# A helical minibinder against Cse2/CasB

The binder covered a largely helical, arginine-rich surface of Cse2/CasB, a bacterial type I-E CRISPR-associated protein. All structures and binding outcomes here were predicted, and none was measured.

Target sequence: MSTAQQQAQDEPSREAGFVNGIIKRCRDDNGLAARLRRADNPATEYQSWEALAAWNVDLERDDQRLPFATVAAAIARAKAETNGILSMGRAIAACYDDGNQSDQAKARLRRLLACDDLPELCRILRPLLTLIESRVAQPLDYVRLLKQLRQFGMALRKGDDVWKQNIKAQWAQEFYGHKVETGEAA

Starting binder: QSLREQIRRLIRRIRRAFRMVRSGDPDMLDEIDDFITQDIADFFKRNPSVFSEFEELFFEFLANAADMTFDDLLRALRRLRRRLRRLLRRA

Co-folded model of the target and the binder:
């Protein structure tokens, strides 16, 4: 057994394990999917708590509960079949015919970048992720988004404004540094 | 289903939501959330040209949901119904 076998046995990141687990559970259990779709609305989020706790999410910590709940809800709403490669900033641009040149797309990005705390960020993500599900067929990279949200929350916990701005810069780079090309073969 | 049939179905769902709110139905928030995040989203996916007309209302509704009172929810549903009725007359 070679190094390749040992590398294949490495555990996935917590984020990857969660995303893949949620995708599988939502496919197999419609009732769970319904409860998870409600995880990012404060009025209904309690319905997701049993499931999130089963994945060892600390429900008393906003920097855990909110990122995991937001991504789980997006997966359930999209009926995602796999984690994708589409980053959040690219996905916002892809919602509009003019891509990253669209004034509407730019306004959506600016609203995301204006968030200064995690509850606000997750409130703004709810309509953005719903918009992406309704307008973009390519699956989102939920693992990348979950890591970004957790890092944003950790940056806030540590009072690290530079780290917080670097996460926002990642979303801006995803938006402005790439265009979706029409007619590209799959 | 035709655009007209889709619009009529959405208006019926809004009417159900109104009845649930007025009766204090414990499931009313689940119904409203499912309606907005699934039924309305699916409608816009099937009818992309219609989405631009509703986009700002949709975004504001979902972004502000955490701060909405029951009166806010009723007002938002009435605004959506009014726009759907207007669209139905043109369809």
């Amino acid at each position: 057994m070679s190094t390749a076998q040992q590398q294949a046995q490495d555990e996935p990141s917590r984020e990857a394990g969660f995303v893949n687990g949620i995708i599988k559970r939502c496919r197999d259990d419609n009732g769970l999917a319904a409860r998870l779709r409600r995880a990012d609305n404060p009025a209904t989020e309690y319905q997701s708590w049993e499931a999130l706790a089963a994945w060892n999410v600390d429900l008393e910590r906003d920097d855990q509960r909110l990122p995991f709940a937001t991504v789980a809800a997006a997966i359930a709403r999209a009926k995602a079949e796999t984690n994708g490669i589409l980053s959040m900033g690219r996905a916002i641009a892809a919602c509009y015919d003019d891509g990253n040149q669209s004034d509407q797309a730019k306004a959506r990005l600016r609203r995301l970048l204006a968030c200064d705390d995690l509850p606000e960020l997750c409130r703004i993500l709810r309509p953005l992720l719903t918009l992406i599900e309704s307008r973009v067929a390519q699956p989102l990279d939920y693992v990348r988004l979950l890591k970004q949200l957790r890092q944003f929350g950790m940056a806030l916990r540590k009072g690290d404004d530079v780290w917080k701005q670097n996460i926002k810069a990642q979303w801006a780079q995803e938006f402005y540094g790439h265009k979706v090309e029409t007619g590209e073969a799959a | 289903q035709s655009l007209r049939e889709q619009i009529r179905r959405l208006i019926r769902r809004i009417r159900r939501a109104f009845r649930m709110v007025r009766s204090g139905d414990p499931d009313m928030l689940d119904e409203i959330d499912d309606f907005i995040t699934q039924d309305i989203a699916d409608f816009f996916k099937r009818n992309p040209s219609v989405f631009s007309e509703f986009e700002e209302l949709f975004f504001e509704f979902l972004a502000n949901a955490a701060d909405m009172t029951f009166d806010d929810l009723l007002r938002a549903l009435r605004r959506l119904r009014r726009r759907l009725r207007r669209l139905l007359r043109r369809a």

Binder helix 2 ran past target R37, R38, R126 and E133, while helix 3 lay across target P127, L128 and L131. Each trial altered the template, meaning the best design so far, and was compared with it.

## The two contact helices

Trial 1 was I36A/F59E. Binder I36 had no steady target contact, while F59 rested on target R108, P127 and L128. The pair was strongly disfavored by the calculation, and no reliable bound arrangement emerged. A carboxylate against proline and leucine may have been costly, but shortening I36 could also have weakened the binder's fold.

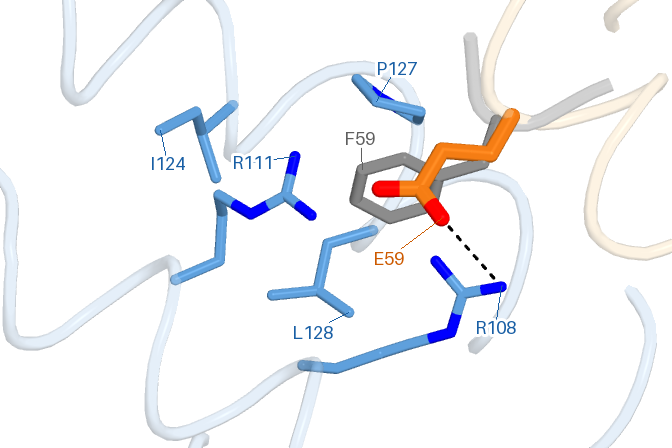
F59E beside target R108, P127 and L128, with the old side chain gray, the new one orange and target residues blue. In every panel, a dashed line is a polar contact in that particular model; the text follows the consensus of the predictions, so the two can differ.

Trial 2, D33N, neutralized an aspartate that hydrogen-bonded to target N41 and formed a salt bridge with R126. Predicted affinity decreased. The asparagine made only a hydrogen bond to R126, suggesting that a negative charge suited this basic patch better.

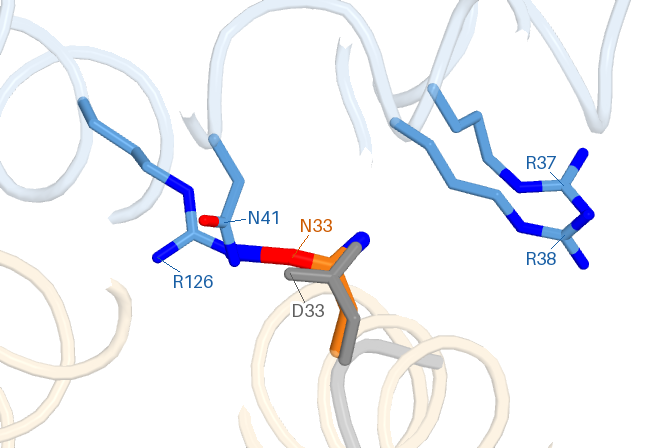
D33N with target R38, N41 and R126.

## The target ridge from R123 to S134

Trial 3 combined A63F/A91V. Binder A63 grazed target R123, I124 and P127, and terminal A91 had no lasting contact. The design was predicted to bind more tightly and became the template. F63 packed against those three residues and R111, with a backbone hydrogen bond to R123. Binder D67 also paired with R123, and Q38 bonded to the target's R77 backbone. V91 made no steady contact, so the ring filling spare room was the likelier cause, though it was never tested alone.

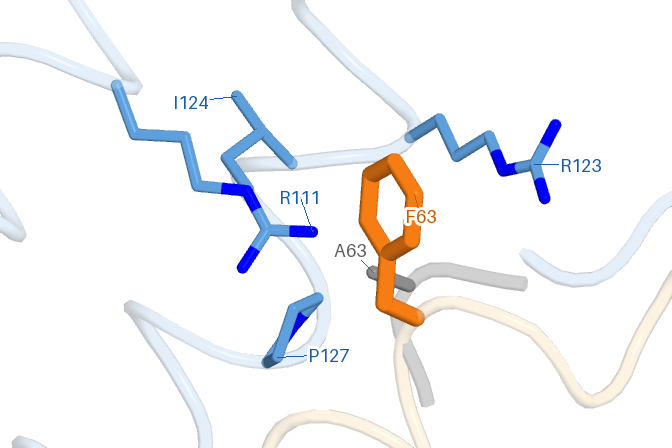
A63F among target R111, R123, I124 and P127.

In trial 4, F58W enlarged a ring that lay on target T130. Predicted affinity increased greatly, and W58 was carried forward. The indole reached T130, L131 and S134, probably burying more of this helix face. Binder A41 also gained a backbone hydrogen bond to S134, and E60 a salt bridge to target R111.

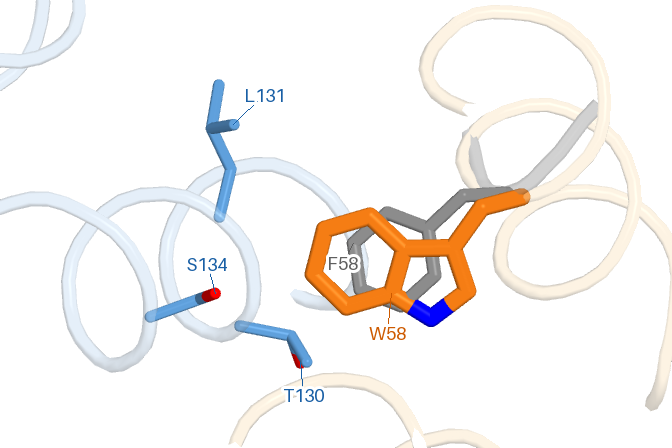
F58W against target T130, L131 and S134.

Trial 5, A41V, replaced the alanine making that backbone bond to target S134. The replacement was predicted to be helpful and joined the template. V41 packed on target E133 and S134. Binder F44 now touched S134 in place of W58, and K45 formed a salt bridge with E133. The extra methyl groups may have snugged helix 2 against the ridge.

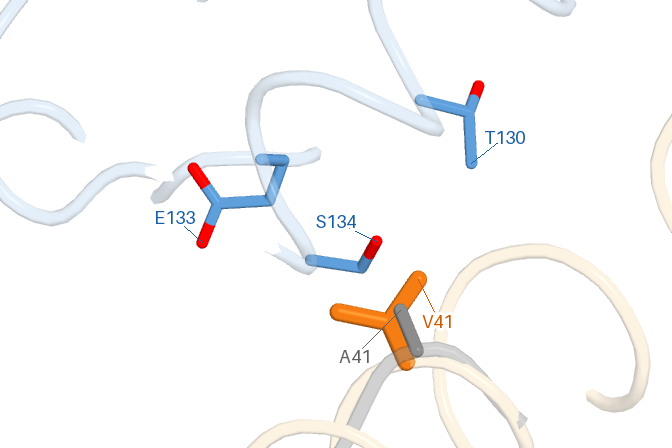
A41V near target T130, E133 and S134.

## Around target R37, R38 and the adjoining loop

Trial 6 was D34L/A66G. Binder D34 bridged target R37 and R38, and A66 sat on target P42. By the model, this design was less likely to bind. L34 merely packed on R37, G66 only brushed the target loop, and binder D33 and Q38 lost contacts. Missing charge pairs or a helix loosened by glycine could each have been responsible.

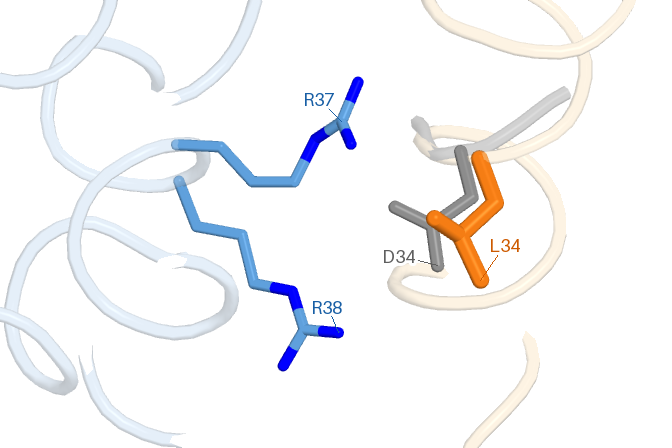
D34L from trial 6, with target R37 and R38.

Trial 7, D34L/L57E, replaced the same arginine-bound aspartate along with a leucine that had no steady target contact. The design was predicted to bind far more weakly. L34 lay on target R38, binder D30 lost its hold on that arginine, and E57 found no partner. A charge at 57 may have disturbed the binder's own packing. Both D34L designs fared poorly in the prediction, but neither isolated that replacement.

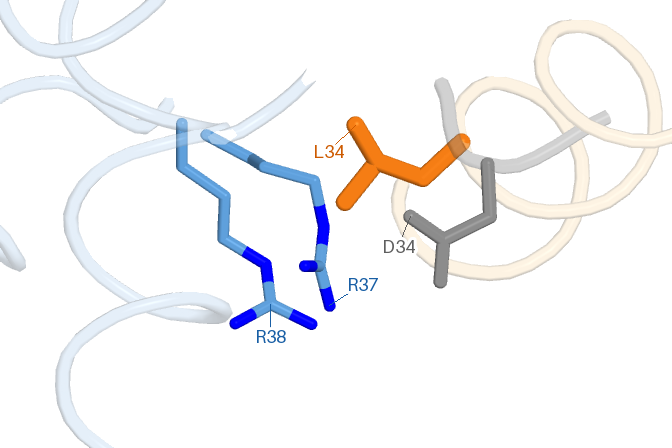
D34L from trial 7, with target R37 and R38.

Trial 8, D27E, lengthened an acidic side chain with no regular target partner. It was predicted to be harmless, with no gain, and the template stood. E27 likewise stayed clear of the target.

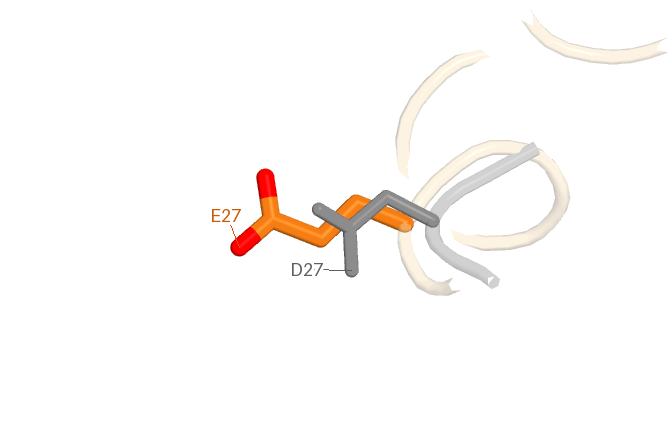
D27E, with no target residue near enough to be drawn.

Trial 9, L29A, trimmed a leucine that leaned on target T44. Predicted affinity barely moved, and L29 was retained. The alanine just skimmed target A43 and T44. Binder D33 traded its R38 salt bridge for a hydrogen bond to N41, and Q38 lost its bonds to target R77 and K79, so these contacts appeared dispensable.

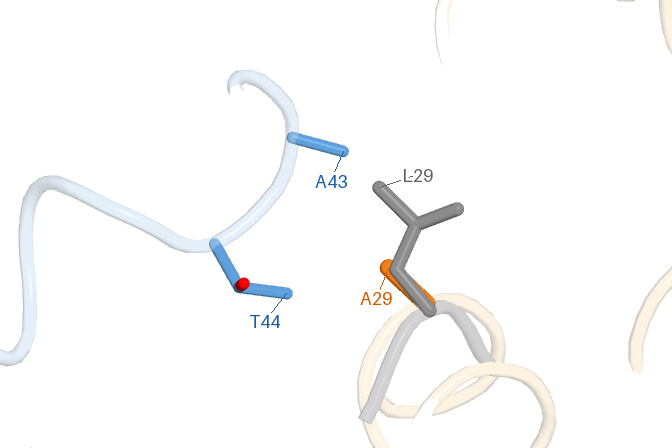
L29A beside target A43 and T44.

## Helix 3 and positions away from the target

Trial 10, L62Y, changed a leucine seated on target P127 and T130. It was predicted to be very harmful, leaving no trustworthy placement of the binder. The site was probably too tight for a long, rigid ring ending in a hydroxyl.

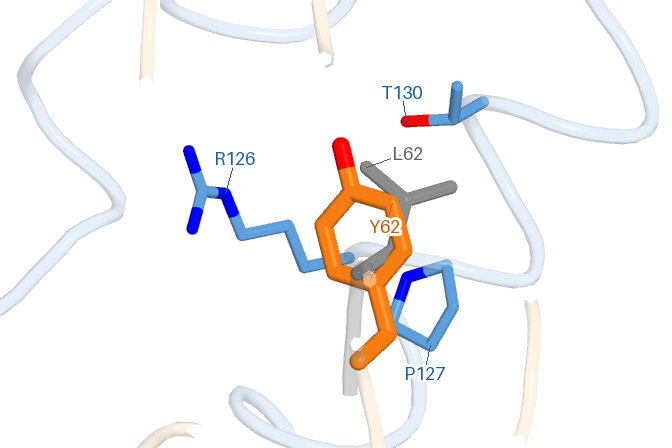
L62Y with target R126, P127 and T130.

Trial 11 was I14T/D27E, at two positions lacking steady target contacts. The calculation neither favored nor disfavored it, and it was not adopted. Both new residues stayed off the target, and even the more polar threonine in helix 1 seemed tolerated.

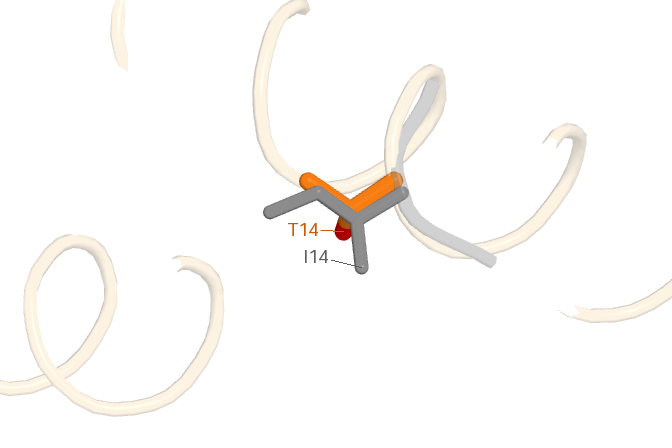
I14T, with no target residue in drawing range.

Trial 12, E60W, replaced the glutamate paired with target R111. Predicted affinity was about the same, so the template kept E60. W60 made no persistent contact, which suggested that the salt bridge was not essential.

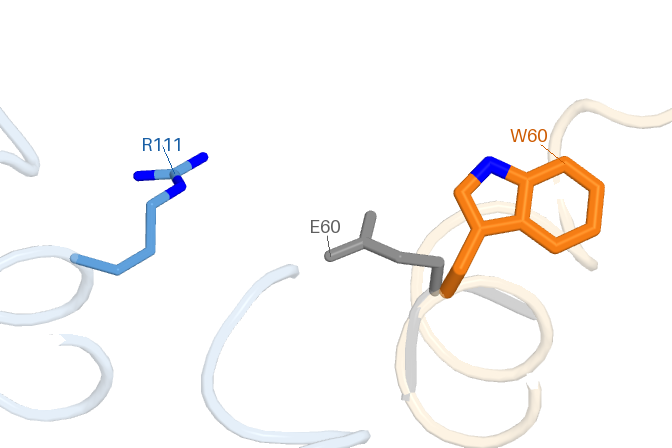
E60W near target R111.

## The edges at target R135 and R111

Trial 13, F51R, replaced a ring packed on target L131 and R135. The design was predicted to bind more weakly. R51 hydrogen-bonded to the target's S134 backbone and packed on R135, but brought two positive charges together and no longer covered L131. Binder E55 gained a salt bridge to R135 and left target Y96. Repulsion and poorer nonpolar packing plausibly outweighed the new bonds.

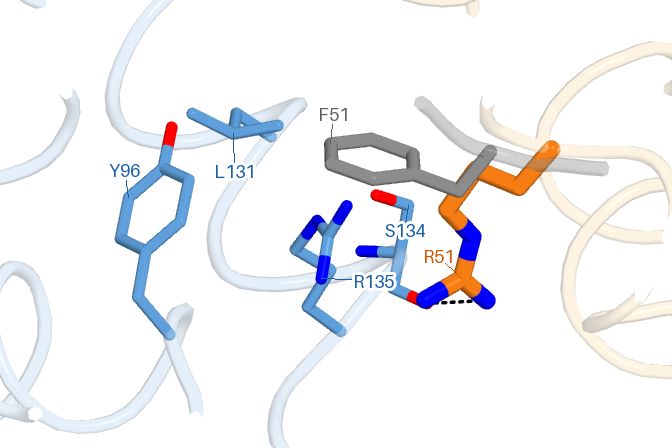
F51R among target Y96, L131, S134 and R135.

Trial 14, P48E, changed the proline at the start of helix 3, whose backbone hydrogen-bonded to target R135. It was disfavored by the calculation. E48 hardly reached R135 and formed no salt bridge. Proline's rigidity may have held the backbone in place for the original bond.

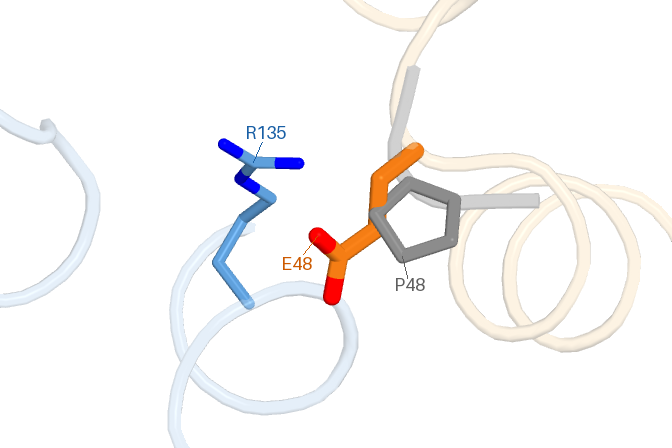
P48E beside target R135.

Trial 15, E60L, again removed the glutamate paired with target R111. By the model, the design was much less likely to bind. L60 had no steady contact, and binder L29, D33 and Q38 lost contacts farther away. Since E60W had given up the same salt bridge without a predicted penalty, and L29A had tolerated similar distant losses, the contacts did not explain this result.

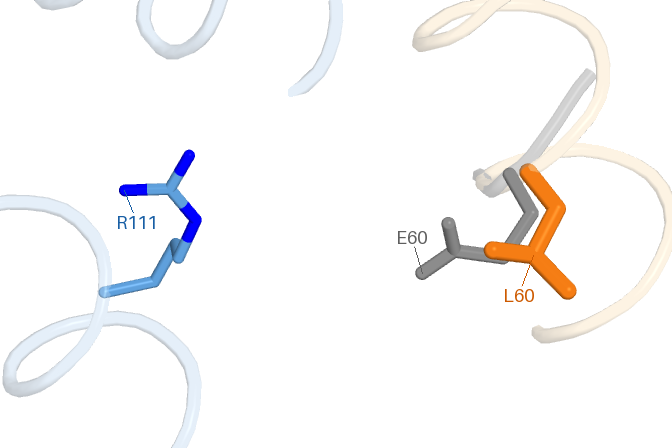
E60L near target R111.

## What the target wants

The best design carried A41V/F58W/A63F/A91V and was predicted to bind far more tightly than the start, with a confidently modelled interface.

Best binder: QSLREQIRRLIRRIRRAFRMVRSGDPDMLDEIDDFITQDIVDFFKRNPSVFSEFEELWFEFLFNAADMTFDDLLRALRRLRRRLRRLLRRV

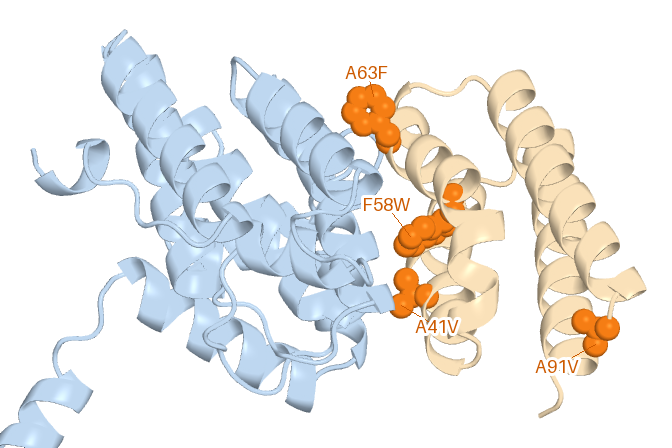
The whole final complex, with the target pale blue, the binder pale orange and side chains differing from the start as orange spheres.

The predictions favored nonpolar side chains fitted along the target's ridge from R123 to R135. On the binder, that meant tryptophan at 58, valine at 41, leucine at 62 and phenylalanine at 51. Phenylalanines at 59 and 63 lay on the same ridge, though their support came only from paired replacements. Around this core, the predictions favored aspartate at 33, and probably 34, facing the target's arginines, and proline at 48.

They argued against tyrosine at 62, arginine at 51, glutamate at 48 and leucine at 60, and less certainly against glutamate at 57 or 59. The replacements tried at 14, 27 and 29 made little predicted difference.